A minibinder for the archaeal UPF0251 protein KGY68_00680

The site on the archaeal UPF0251 protein KGY68_00680 posed a problem of mixed chemistry. Its helices and strands presented apolar side chains close to arginine, lysine and acidic residues, so a binder had to cover greasy surface without leaving polar groups buried and unpaired.

Target sequence: MPRRRRGKRRGRRRGKRRVAKVPDKRVFSPESDEETPTISLKVEEVEALRLVDRENLTQEEAAGEMGVCRKTLWNDLKSARKKVAEALTEGKTIRIEGGSYSLK

Starting binder, a 70-residue minibinder: MDEEEKEEMAEVLKKTAKKLISKYLGDGEFTAKVKVTDDGSVEIKFRLKDPDSPEVRAFLAFVEIYFSNS

The predicted pose of the binder on its target:
């Protein structure tokens, strides 16, 4: 069984610039179940995520599906991804709202 | 939206989160709690298994910089 240690360059600790977010208790939110900070995500933003990140359409194809220009789709996608990442790392609740609902 | 559409939107968000995490963190895991409020809104809360890890912090910083500089 060959054992090599050459992949351990990480010992140099280069990532100190953004080092200390460790005391961010908001990631757990253990004491505020009903009052967790929220991030509002519009229905249009969810659709952009579905078309591009789940269905793997290009941004141009997704814009066509949504009936918007490519720039609008790009803005929706950028906003949605940032909100999802923020919710993941800061323990915030995503609330899907806004836009129009289709009643059946 | 009916209940089925709300659940599909939650699934989209879970898949998006999984893609982002897997791209930068490998097979990192998270949990998602989905709730439909009385006014019909959908709320989704993610929790990462290791929120203090350097990899998760790097992922957040990357996303913040990438989308802020566009």
């Amino acid at each position: 069984m060959p054992r090599r240690r050459r992949g351990k360059r990480r010992g140099r600790r280069r990532g100190k610039r953004r080092v200390a977010k460790v005391p961010d208790k908001r990631v757990f939110s253990p004491e505020s179940d009903e009052e967790t900070p929220t991030i509002s995500l519009k229905v249009e933003e969810v659709e952009a995520l579905r078309l591009v990140d789940r269905e793997n359409l290009t941004q141009e194809e997704a814009a066509g599906e949504m009936g918007v220009c490519r720039k609008t789709l790009w803005n929706d996608l950028k906003s949605a991804r940032k909100k999802v990442a923020e919710a993941l790392t800061e323990g915030k609740t995503i609330r899907i709202e806004g836009g129009s609902y289709s009643l059946k | 939206m009916d209940e089925e559409e709300k659940e599909e939107m939650a699934e989209v968000l879970k898949k998006t989160a999984k893609k982002l995490i897997s791209k930068y963190l490998g097979d990192g895991e998270f949990t998602a709690k989905v709730k439909v409020t009385d006014d019909g809104s959908v709320e989704i809360k993610f929790r990462l298994k290791d929120p203090d890890s350097p990899e998760v912090r790097a992922f957040l910083a990357f996303v913040e910089i990438y989308f802020s500089n566009s």

The starting binder met the site with two helices and a strand that paired with the target's backbone at I94 and I96. Each design was made from the best sequence so far, called the template, and compared with it. All substitutions were in the binder. The structures and every effect on binding were computed rather than measured.

1. The pair L13->A and F67->G amounted to a predicted downgrade to binding, and the starting binder remained the template. L13, in the first helix, had rested against target L41, I94 and I96, while F67, in the second, had lain on target R81 and K82 and hydrogen-bonded through its backbone to K78. The variant could not be placed reliably. Both substitutions removed apolar bulk, and either could have been responsible.

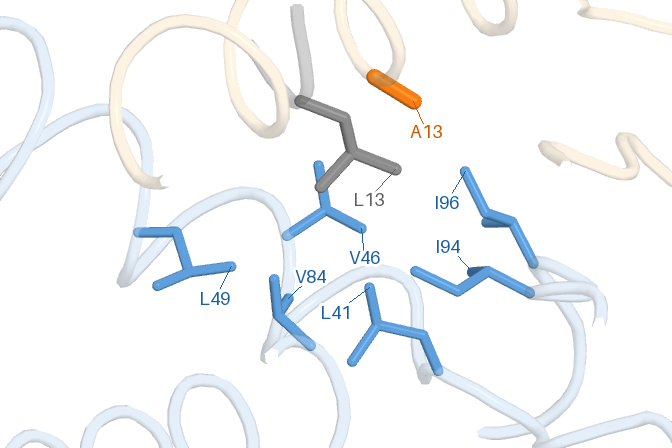
The L13->A site near target L41, I94 and I96, with the old side chain in gray, the new one in orange and target residues in blue. These views use one predicted model apiece and draw its polar contacts as dashes; the discussion ignores those that don't recur across predictions.

2. Judged against the template, the M9->W variant had a firmer predicted hold on the target. Methionine, in the first helix, had touched target V43 and I96; tryptophan kept both and reached V46, its broad ring probably covering this apolar patch more fully. The binder also shifted, gaining a hydrogen bond from T16 to target D53 and losing the one from F67 to target K78. This design became the template.

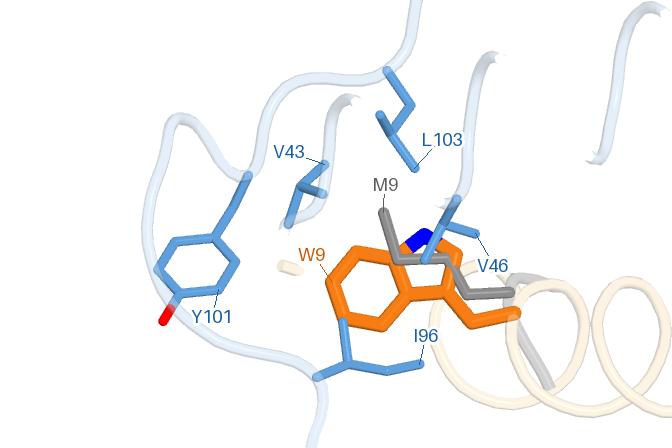
M9->W beside target V43, V46 and I96.

3. The variant carrying M1->L and L13->F looked, in prediction, like a worse binder than the template and was set aside. Neither residue at position 1 touched the target consistently. Phenylalanine kept the contacts of L13 and added target V46, L49 and V84, but binder E8 lost its salt bridge to target R54, and binder W9 and V12 slipped off target V43 and V46, respectively. Those losses may have outweighed the gains, although neither substitution could be blamed individually.

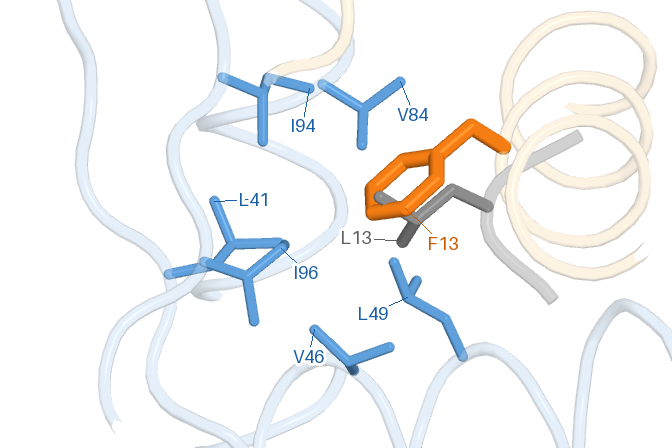
L13->F among target L41, V46, L49, V84, I94 and I96.

4. After M1->I and I44->W, the binder was expected to hold on far more loosely than the template, which was retained. I44 had joined the pairing strand to the backbone of target I94 and touched I96, whereas M1 had no stable partner. No dependable arrangement emerged for the variant. Tryptophan may have been too large to fit beside the paired strands, but it was not tested alone.

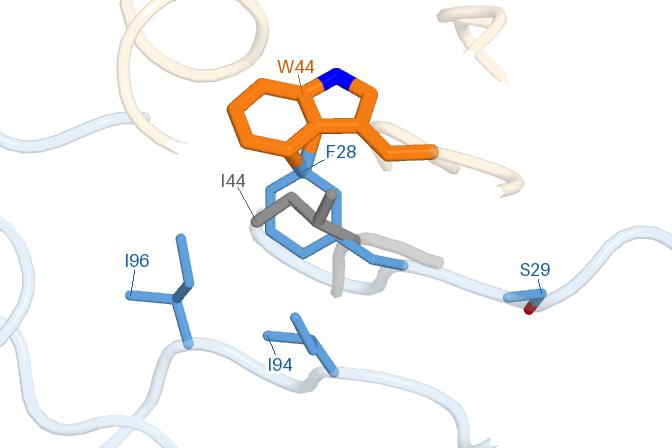
I44->W near target F28, S29, I94 and I96.

5. Together, F30->W and I44->V represented a large predicted upgrade to binding, and both were carried forward. In the binder's first strand, F30 had made no lasting target contact, and tryptophan only grazed target L88. V44 preserved the backbone bond to target I94 but gave up the contact with I96. Elsewhere, binder F46 gained target V84 and A87, and binder T16 settled against target D53. The smaller valine may have let the sheet sit closer, but the credit could not be divided between the substitutions.

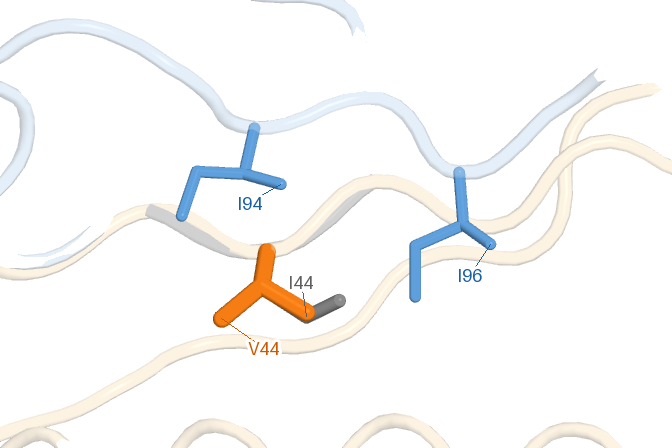
I44->V next to target I94 and I96.

6. Relative to the template, the modelled hold of the L20->I variant was neither firmer nor looser, so leucine stayed. Both isomers lay against target V84 and A85 from the first helix, suggesting that this spot tolerated either branching pattern. Binder T16 lost its packing against target D53 at no evident cost.

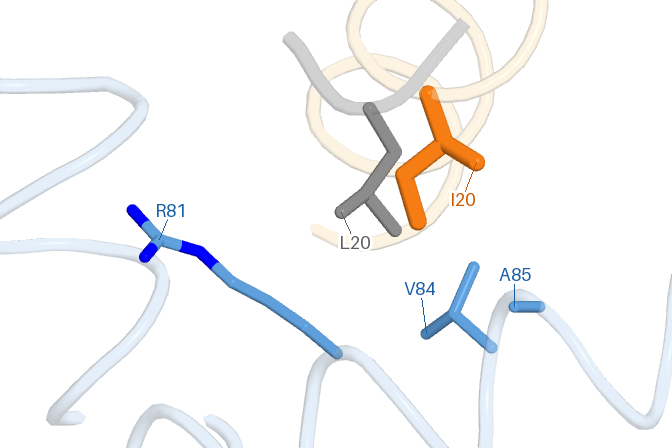
L20->I facing target R81, V84 and A85.

7. The W9->M reversion looked like a far worse binder than the template in the computed comparison and was discarded. Tryptophan had by now spanned target V43, V46, I96 and Y101, of which methionine kept only V43 and I96. Binder T16 also lost its hydrogen bond and packing with target D53. The result mirrored design 2 and supported the inference that this patch needed a wide apolar surface.

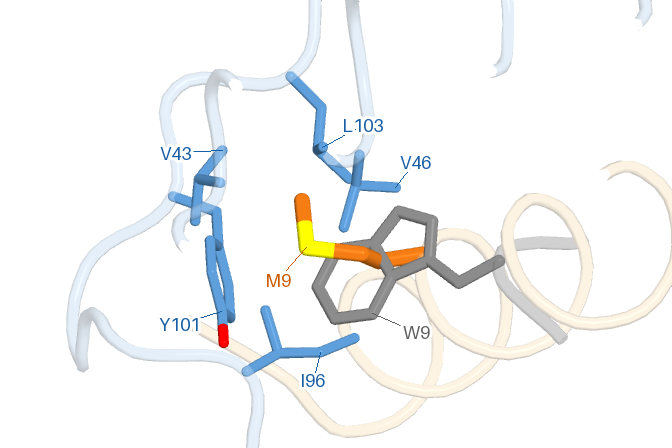
W9->M against target V43, V46, I96 and Y101.

8. With S70->L, the binder was predicted to grip the target far more loosely than the template, and serine was kept. This C-terminal residue had hydrogen-bonded to target K78, which leucine merely brushed. An apolar side chain cannot replace a hydroxyl as a partner for lysine, which plausibly accounted for part of the decline. More distant contacts, from binder V12 to target R54 and binder T16 to target D53, also disappeared.

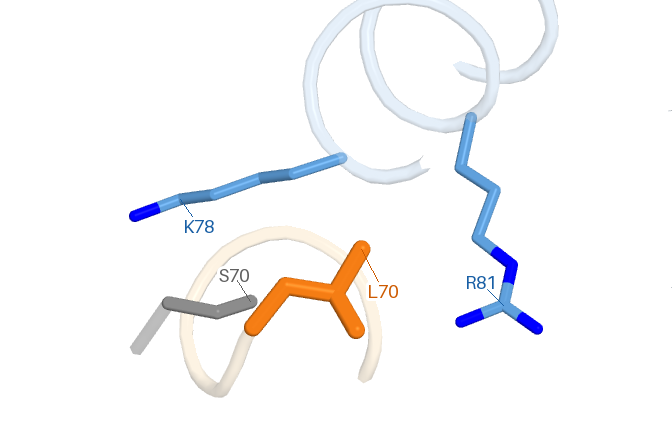
S70->L near target K78 and R81, with the old binder laid onto the new pose.

9. The combination of T37->V and F67->W was a large predicted downgrade to binding and was not adopted. T37, in the first strand, had skimmed target R95, and valine found no consistent partner. F67 had covered target R81, K82 and A85, but tryptophan retained only A85. The binder moved, and its V12 left target L49 and R54 as its K19 took up R54. The larger ring may have fitted poorly against the target helix, though an effect of T37->V could not be excluded.

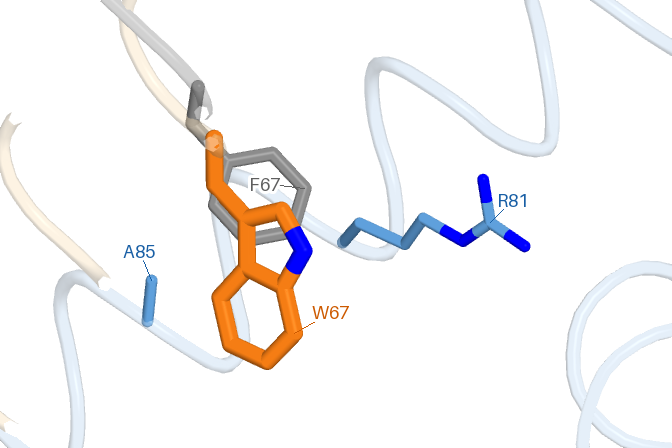
F67->W beside target R81 and A85, with the old binder laid onto the new pose.

10. Set against the template, the F67->S variant had a far looser predicted hold, and phenylalanine remained. Serine touched only target K82, abandoning R81 and A85, while binder T16 lost its contacts with target D53. Arginine and lysine have long aliphatic stems on which a ring can lie. Phenylalanine appeared well sized for that surface, consistent with the poorer designs containing glycine or tryptophan here.

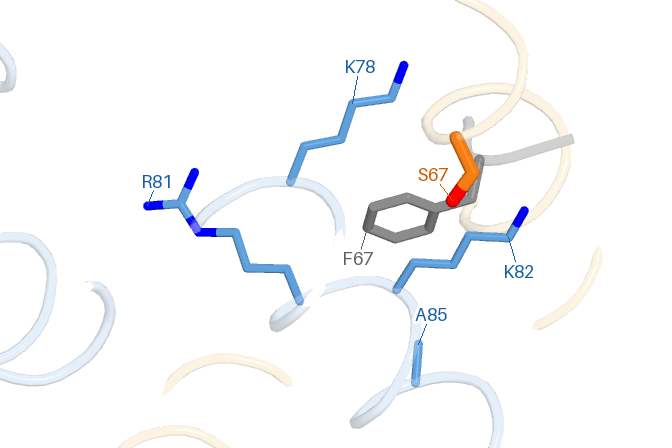
F67->S alongside target K78, R81, K82 and A85.

11. The V42->F variant emerged from the calculation as a far worse binder than the template, which stood unchanged. V42 had both hydrogen-bonded to the backbone of target I96 and nestled against that residue. With phenylalanine, no trustworthy complex was obtained. Valine favors strand geometry and takes little room, so the ring probably crowded the junction between the two proteins' strands.

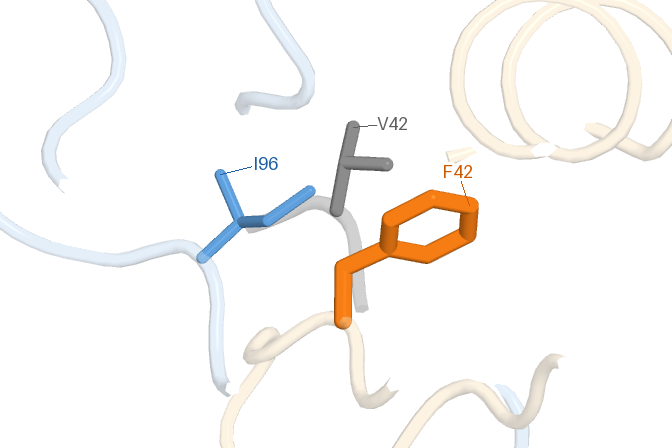
V42->F next to target I96.

12. Following M1->L and F46->D, the binder was expected to cling far more loosely than the template, and both substitutions were dropped. In this template M1 touched target Y101, while F46, on the pairing strand, lay over target V84, A87 and L88. The variant's position was uncertain. Burying a carboxylate against apolar residues is costly, making F46->D the likelier cause, although the pair was not separated.

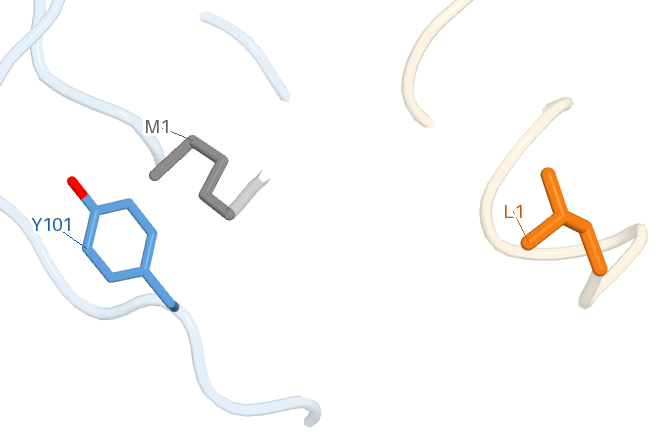
M1->L near target Y101, with the variant laid onto the earlier design's pose.

13. The pair K33->R and L60->G was predicted to be neutral for binding, leaving the template in place. K33, in the first strand, had no regular partner, and arginine just reached target S32. In the second helix, glycine kept only a trace of L60's contact with target T89. As the binder shifted, its L20 and L48 gained target L88, while its F46 lost target V84 and A87. This exchange of apolar contacts may have balanced out.

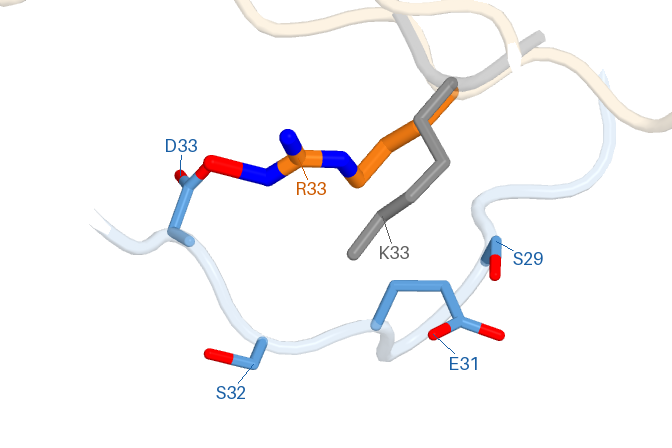
K33->R near target S29, E31, S32 and D33, with the old binder laid onto the new pose.

14. Compared with the template, the variant with W9->M and S41->I had a looser modelled hold and was passed over. Methionine again forfeited target V46 and Y101. At the start of the pairing strand, isoleucine still leaned on target R95 but lacked the hydrogen bond that serine had made to it. The binder moved, and its T16 left target D53. The decline was milder than with W9->M alone, so S41->I may have compensated in part, though the contacts did not show how.

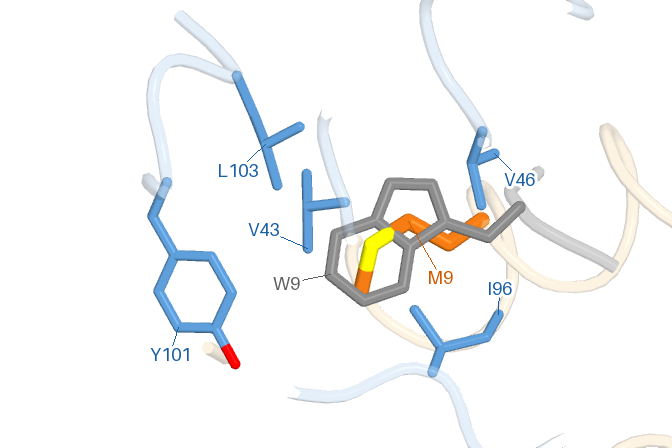
W9->M near target V43, V46, I96 and Y101.

15. The design combining V12->A and E43->S was computed to be a far worse binder than the template and was not pursued. V12, in the first helix, had sat among target V46, L49, R50 and R54. E43, on the pairing strand, had touched target T93 and formed a salt bridge with R95. The variant had no well-defined placement, and either the reduced apolar bulk or the missing charge could have been the reason.

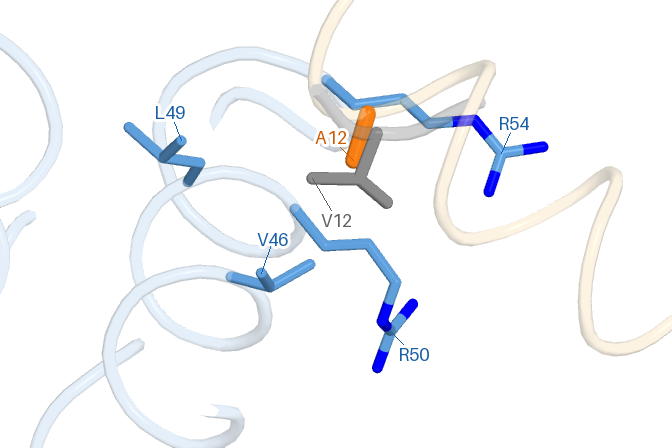
V12->A among target V46, L49, R50 and R54.

16. After L13->T, the binder was predicted to hold the target far more loosely than the template, so the substitution was rejected. Leucine had reached target L41, I94 and I96, whereas the threonine variant found no convincing position. A shorter side chain bearing a hydroxyl presumably underfilled this apolar pocket and offered a polar group that it could not satisfy.

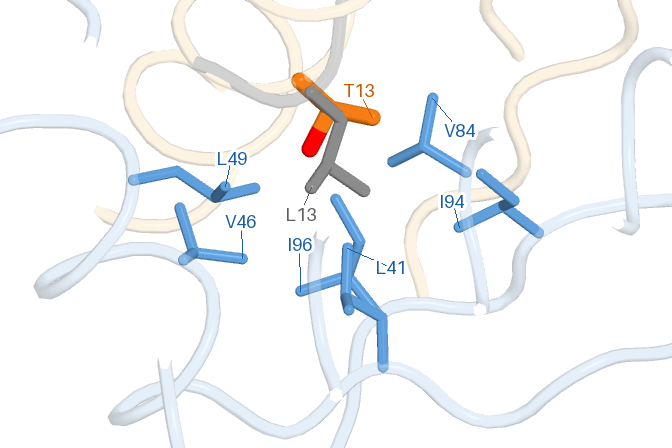
L13->T facing target L41, I94 and I96.

17. The single substitution L13->F was a predicted upgrade to binding and became part of the template. Phenylalanine kept target L41 and I94, released I96, and added V46, L49 and V84, apparently filling the pocket more completely. The binder shifted: its M1 reached target V43 and G98, and its V12 traded packing against target L49 and R54 for a backbone hydrogen bond to R54. The same substitution had belonged to the poorer design 3, which also carried M1->L and lacked F30->W and I44->V. Its benefit therefore seemed to depend on context.

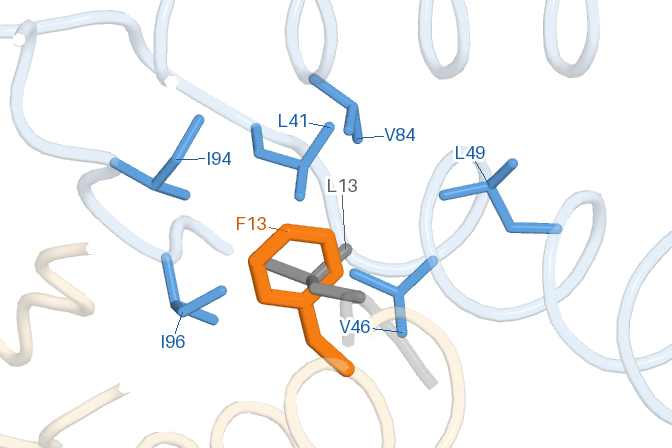
L13->F surrounded by target L41, V46, L49, V84, I94 and I96.

Design 17 was the best overall. It differed from the starting binder by M9->W, L13->F, F30->W and I44->V, had a confidently modelled interface, and was predicted to bind far better.

Final binder sequence: MDEEEKEEWAEVFKKTAKKLISKYLGDGEWTAKVKVTDDGSVEVKFRLKDPDSPEVRAFLAFVEIYFSNS

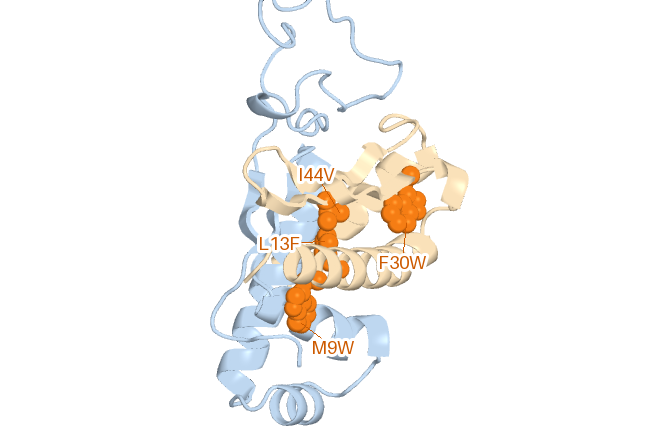
The whole final complex, with the target in pale blue, the binder in pale orange and the side chains that differ from the start as orange spheres.

For this target, the predictions favored large aromatic side chains on the binder's first helix: tryptophan at 9 over target V43, V46 and Y101, and, in the final background, phenylalanine at 13 in the pocket lined by target L41, L49, V84 and I94. On the pairing strand they favored compact valines at 42 and 44, backbone-bonded to target I96 and I94, with valine 44 supported only in combination with tryptophan 30. Phenylalanine suited position 67, against target R81 and A85, and probably position 46, over target A87 and L88. Serine was preferred to leucine at 70, although its bond to target K78 was absent from the final model. V12 and E43 seemed worth keeping, while positions 20, 33 and 60 tolerated the changes tried.

The predictions argued against small or polar residues at 13 and 67, methionine at 9 and an aromatic ring at 42. Less certainly, since the evidence came from paired substitutions, they also disfavored tryptophan at 44 or 67 and a negative charge at 46.